Scientist: The target is a Candidatus Methanofastidiosa protein containing a dinitrogenase iron-molybdenum cofactor biosynthesis domain. Its site is mostly loops, with two charged residues from helices, and the starting design is a 67-residue minibinder.

Target: MKVAIPTGFIGGLEDEIFPHFGKAPTFTLVDIKDNMVKSTEIIKNSGEHFGGLLTPSDILLEKNIQALICLGAGPRALEKLRSQKVEIYITIQGLAKEALEYFIQGRLHKMSNEEACKDHMH

Starting binder: MSEAVEKFIKELEKIPEEDETRMYYEIFIFLKKRLSREETAELMVRINALDGDLERIKEAIREFFSQ

Computed backbone of the complex, before any changes:
């Protein structure tokens, strides 16, 4: 299973989760098999090669990710990822490695469209 | 508390409008120092839904800390 985590400027599992999926400087991609981390890859969230034509969702879809772990994402990014069968998991952990541990343990909540809207107004 | 919030809001106004990555980073750091993990996540979700509208983001921060 390939999982994406939006990360700060350095990236990697020792970095912090970036609070906005679409504006994260990097993504940390993790390949998990049998509840074990098999590999990690750090990519920039930029369309430098394509002149900014790719959205963050397009970048992740090109990497064949199956799940995203985040604090939140923009409405359009969520719709696009879900339409391609990417599952969205919500974390409150501040470090990428902590959020990944919770994900592997099955402790993260999977976001639905209904849940994305239910805390909209306060 | 409201003095710290207003000082921070003035600092947000200094960030170039096109540098949204910096804006979200600075908000996150401010919240983590003052709120629980759960509260920080809750407020960040609300802020992210505002699509970079700084005036509405400032209101959301003020309202959260006025409770």
């Amino acid at each position: 299973m390939k999982v994406a985590i939006p990360t700060g400027f350095i990236g990697g599992l020792e970095d912090e989760i970036f609070p906005h999926f679409g504006k994260a400087p990097t993504f940390t991609l993790v390949d998990i098999k049998d509840n074990m981390v098999k590999s990690t890859e750090i990519i920039k969230n930029s369309g430098e090669h394509f002149g900014g034509l790719l959205t963050p969702s397009d970048i992740l879809l090109e990497k064949n990710i199956q799940a995203l772990i985040c604090l939140g994402a923009g409405p359009r990014a969520l719709e696009k990822l879900r339409s391609q069968k990417v599952e969205i998991y919500i974390t409150i952990q501040g470090l990428a490695k902590e959020a990944l541990e919770y994900f592997i343990q099955g402790r993260l909540h999977k976001m639905s469209n209904e849940e994305a809207c239910k805390d909209h107004m306060h | 508390m409201s003095e710290a919030v207003e000082k921070f809001i003035k600092e947000l106004e200094k960030i170039p409008e096109e540098d949204e990555t910096r804006m979200y980073y600075e908000i996150f750091i401010f919240l983590k120092k003052r709120l629980s993990r759960e509260e920080t996540a809750e407020l960040m979700v609300r802020i992210n839904a505002l699509d970079g509208d700084l005036e509405r983001i400032k209101e959301a921060i003020r309202e959260f800390f006025s409770q």

Colleague: The binder's second helix faces the target's Phe9, Phe18 and Lys23, and its third reaches Ile92 and Glu98. Both meet the target's Pro19. Every structure we discuss, and every gain, loss or tie, is a computational estimate rather than a measurement.

Scientist: Each step changes the parent, the best design so far. What does T21L do, in the second helix?

Colleague: The predicted effect is strongly negative. The binder's Thr21 rests against the target's Phe9, Phe18 and Pro25 and hydrogen-bonds to the Lys23 backbone. Leucine has no hydroxyl for that bond, which may be why the variant has no reliable placement.

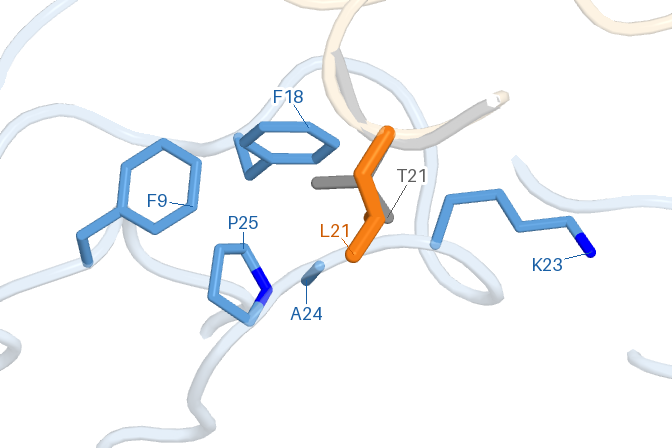
T21L overlaid on the parent's pose near target Phe9, Phe18, Lys23 and Pro25, with the old side chain gray, the new one orange and target residues blue. In every panel, a dashed line is a polar contact in that particular model; the discussion ignores those that don't recur across predictions.

Scientist: And M44I, in the third helix?

Colleague: It ranks higher and becomes the parent. Both side chains contact the target's Pro19. The stiffer, branched isoleucine may fit the ring better, though the contacts alone don't show why.

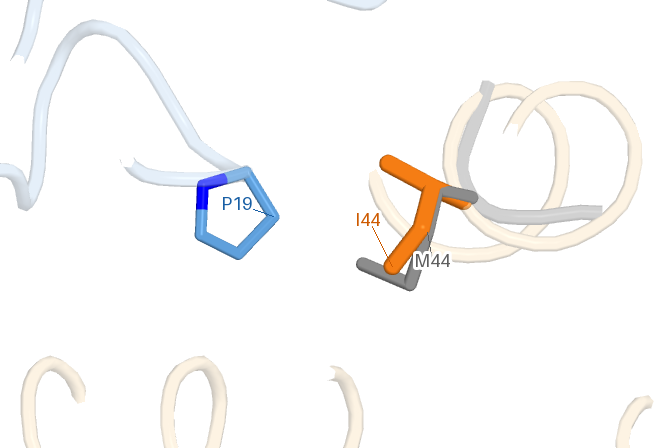
M44I beside target Pro19.

Scientist: What about E20L?

Colleague: That is expected to hurt badly. The binder's Glu20 forms a salt bridge with the target's Lys23. Leucine cannot pair with that charge, a plausible reason the modelled binding arrangement becomes uncertain.

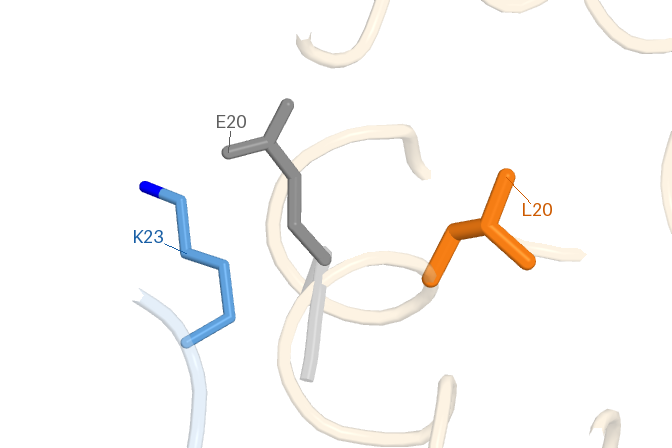
E20L overlaid on the parent's pose near target Lys23.

Scientist: How does F28D/E38Q fare?

Colleague: It ranks about level, so the parent stays. The binder's Phe28, in the second helix, touches the target's Pro19 and Leu71, while aspartate keeps only Pro19. In the third helix, Gln38 just grazes the target's Ile92, which Glu38 lies against. Neither loss shows in the combined outcome.

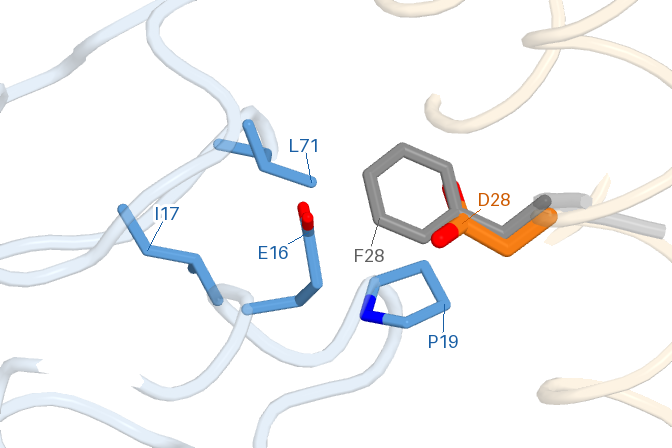
F28D near target Glu16, Pro19 and Leu71.

Scientist: And F28T alone?

Colleague: The predicted effect is negative. Threonine keeps the target's Pro19 and loses Leu71, but so does aspartate, so the contacts don't explain the drop.

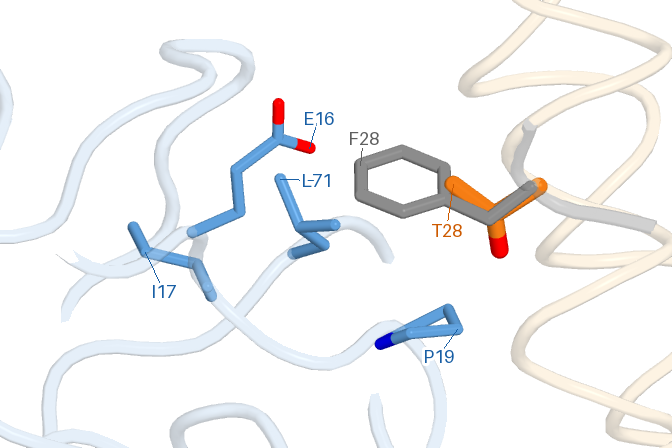
F28T near target Glu16, Pro19 and Leu71.

Scientist: What happens with I44A?

Colleague: It ranks lower. Ile44 leans on the target's Pro19, whereas alanine makes no lasting contact. The position seems to need a side chain long enough to reach the ring.

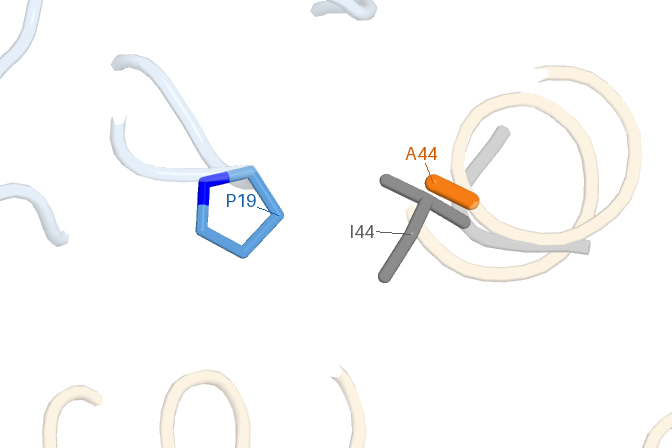
I44A beside target Pro19.

Scientist: What about A41S, in the third helix?

Colleague: It is expected to help, and it is carried forward. Serine keeps alanine's contact with the target's Ile92 and adds a hydrogen bond to the Gln93 backbone, the likely source of the gain. Other contacts shift too: the binder's Phe28 trades Leu71 for Glu16 and Gln93, Arg37 reaches Gln93, and Thr21 leaves Phe18.

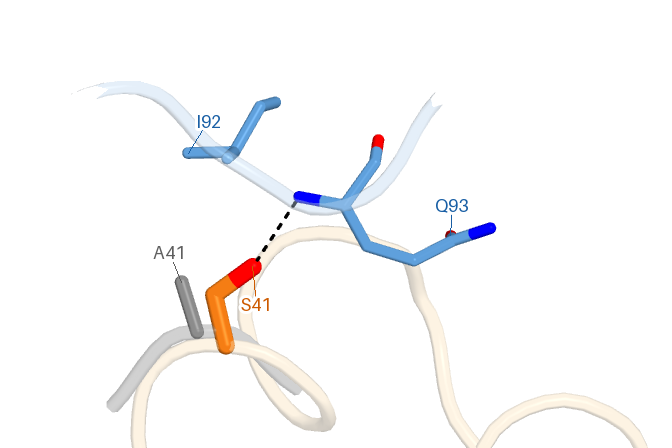
A41S beside target Ile92 and Gln93.

Scientist: And E38T?

Colleague: The predicted effect is neutral, and the parent keeps Glu38. That residue now only brushes the target's Ile92, so threonine probably gives up little by losing touch.

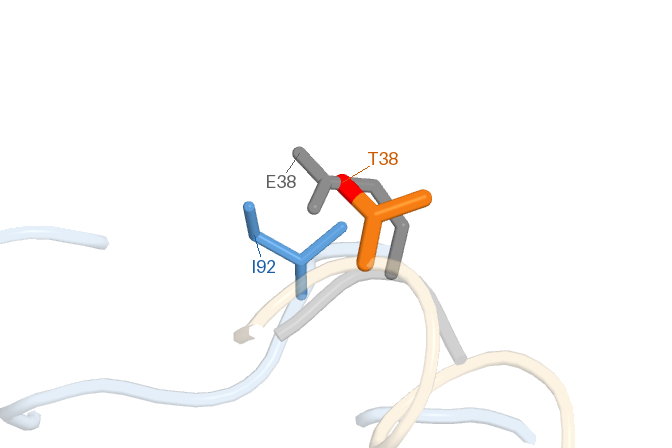
E38T near target Ile92.

Scientist: How about T21W/F28H?

Colleague: The pair ranks far lower. Tryptophan touches the target's Phe9, Phe18 and Lys23 but loses threonine's backbone hydrogen bond and Pro25 contact. His28 keeps Pro19 without Glu16 or Gln93. The binder's Tyr24 and Tyr25 also slip off Phe18 and Phe9, respectively. New links from its Asn48 to the Leu71 backbone and Asp51 to Arg76 apparently don't compensate. Either substitution could be responsible.

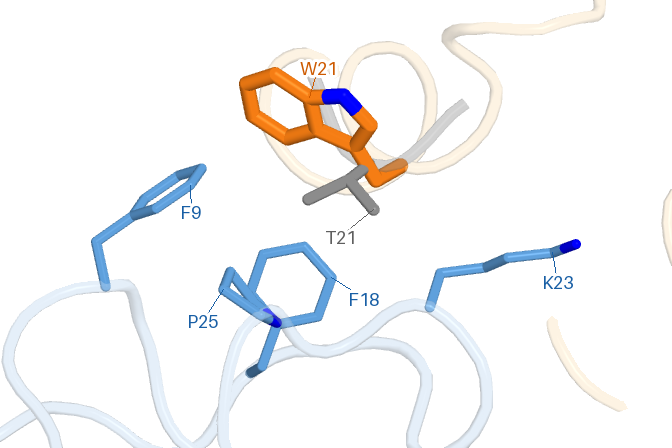
T21W among target Phe9, Phe18, Lys23 and Pro25.

Scientist: What does F28A/N48H do?

Colleague: It is expected to hurt greatly, and the complex cannot be modelled with confidence. The binder's Asn48, in the third helix, touches the target's His20 and hydrogen-bonds to the backbone of Pro19 and Gly72. A histidine ring may not reproduce that geometry, while alanine removes Phe28's bulk. The two effects can't be separated.

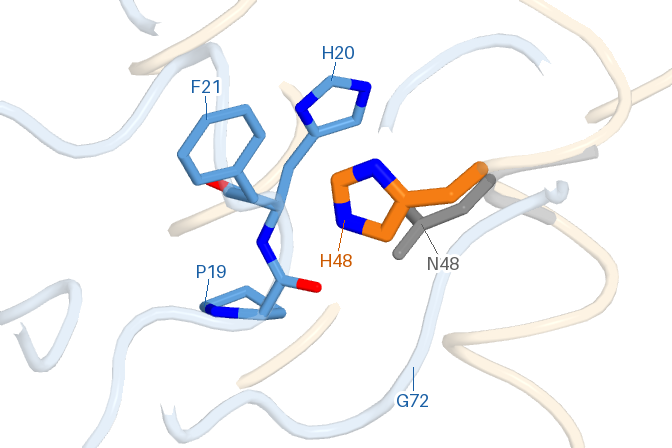
N48H overlaid on the parent's pose near target Pro19, His20 and Gly72.

Scientist: And F28I/R37E?

Colleague: The predicted effect is heavily negative. The binder's Arg37, in the third helix, lies against the target's Ile92 and Gln93 and forms a salt bridge with Glu98. Glutamate only skims Gln93 and could be repelled by Glu98. Ile28 also loses Glu16 and Gln93, so charge reversal may be just part of the cause.

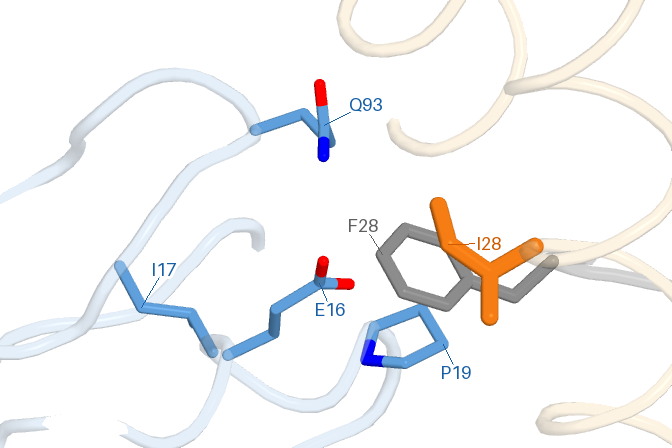
F28I near target Glu16, Pro19 and Gln93.

Scientist: What about F28N/K32R, both in the second helix?

Colleague: This ranks higher and is the new parent. Asn28 keeps the target's Pro19, gives up Gln93 and hydrogen-bonds to Glu16. Arg32 preserves lysine's salt bridge with Glu16 and its contact with Gln93. Elsewhere, the binder's Thr21 regains Phe18, Arg22 meets Phe9 and Arg37 leaves Gln93. Two polar partners may suit Glu16, although neither substitution is tested alone.

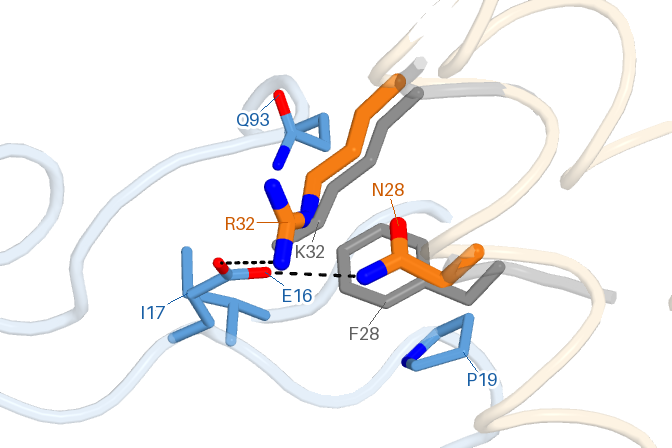
F28N/K32R near target Glu16, Pro19 and Gln93.

Scientist: And D51Y, in a binder loop?

Colleague: The ranking is essentially unchanged, so Asp51 stays. Aspartate has no persistent partner, while tyrosine reaches the target's Gly74 and Arg76. Extra contact does not necessarily improve a design.

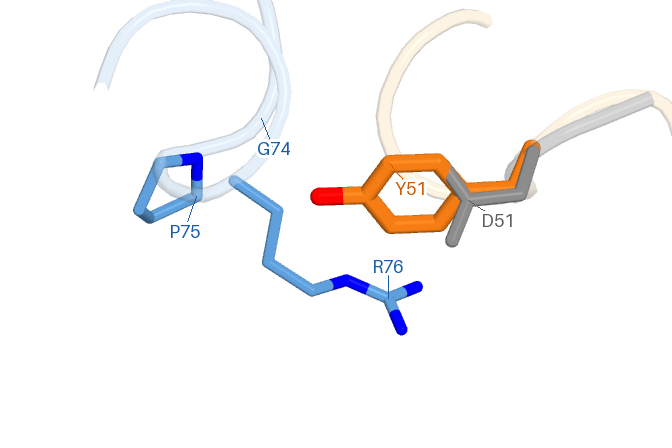
D51Y near target Gly74 and Arg76.

Scientist: How does R22L/N48H/D51K fare?

Colleague: It ranks much lower, with no dependable docking position. The substitutions replace the binder's Arg22, which touches the target's Phe9, and the backbone-bonding Asn48, and put a positive charge near the target's Arg76. Both variants carrying His48 fall sharply, which makes it a suspect without proving it the cause.

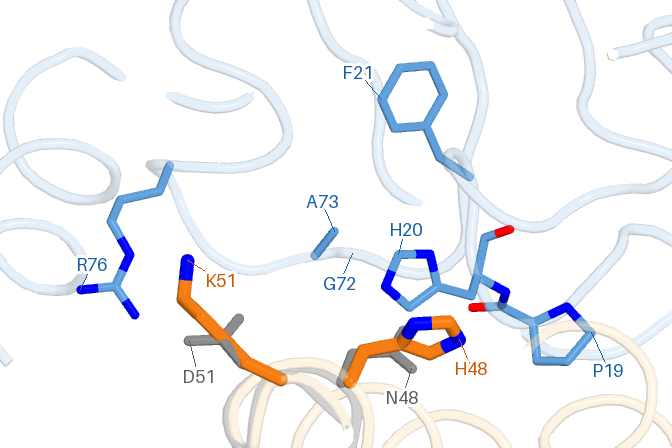
N48H/D51K overlaid on the parent's pose near target Pro19, His20, Gly72 and Arg76.

Scientist: What about E17P/V45T/A49L?

Colleague: The predicted effect is positive, and all three are kept. In the third helix, Thr45 settles against the target's Gly72, where valine only brushes Leu71 and Gly72. Leu49 lightly touches Ala73 and Gly74, which alanine does not, while the binder's Asn48 loses His20. Loop position 17 stays off the interface, though proline might stiffen it. No single substitution can be credited.

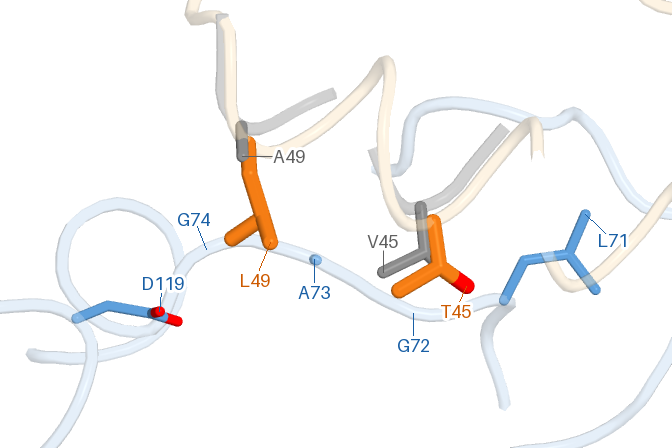
V45T/A49L near target Leu71, Gly72, Ala73 and Gly74.

Scientist: And Y24H/N28Y?

Colleague: It is expected to hurt, so the parent stands. His24 retains tyrosine's contacts with the target's Phe18, His20 and Lys23. Tyr28 keeps Pro19 and the hydrogen bond to Glu16, and adds one to Gln93. These contacts don't account for the decline.

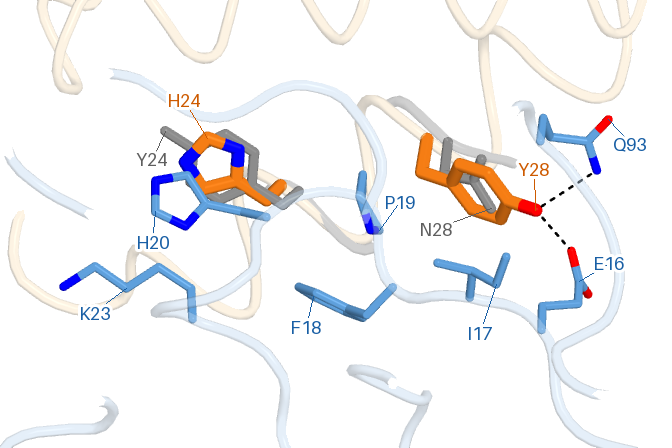
Y24H/N28Y near target Glu16, Phe18, Pro19, His20, Lys23 and Gln93.

Scientist: Which design is best overall?

Colleague: The one carrying E17P/F28N/K32R/A41S/M44I/V45T/A49L. It ranks far higher than the start, and its interface is predicted with confidence.

Final binder: MSEAVEKFIKELEKIPPEDETRMYYEINIFLRKRLSREETSELITRINLLDGDLERIKEAIREFFSQ

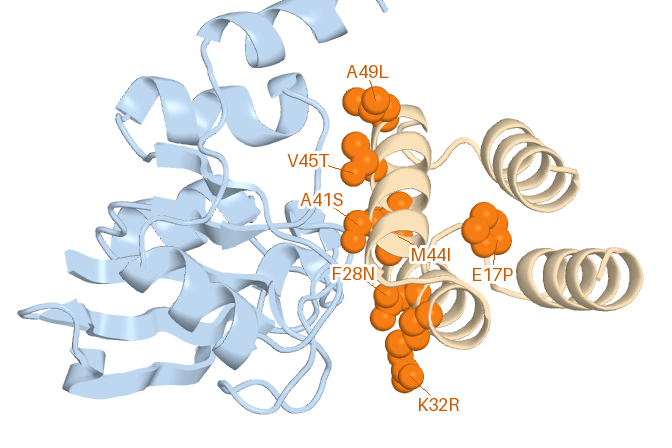
The final complex, with the target pale blue, the binder pale orange and side chains that differ from the start as orange spheres.

Scientist: So what does this target want from a binder?

Colleague: The predictions favor complementary charges: the binder's Glu20 for the target's Lys23, Arg32 for Glu16 and Arg37 for Glu98. They favor compact polar side chains that hydrogen-bond to the target's backbone, with Thr21 at Lys23, Ser41 at Gln93 and Asn48 at Pro19 and Gly72. The binder's Tyr24 and Tyr25 cover the patch around the target's Phe9 and Phe18, and the hydrophobic Ile44 covers Pro19 and Leu71. Asn28 and Thr45 are favored as parts of combinations, while the changes at binder positions 38 and 51 seem to matter little.

They argue against leucine at binder positions 20 or 21, threonine at 28 and alanine at 44. With less certainty, since these come only alongside other substitutions, they also suggest avoiding tryptophan at 21, glutamate at 37 and histidine at 48.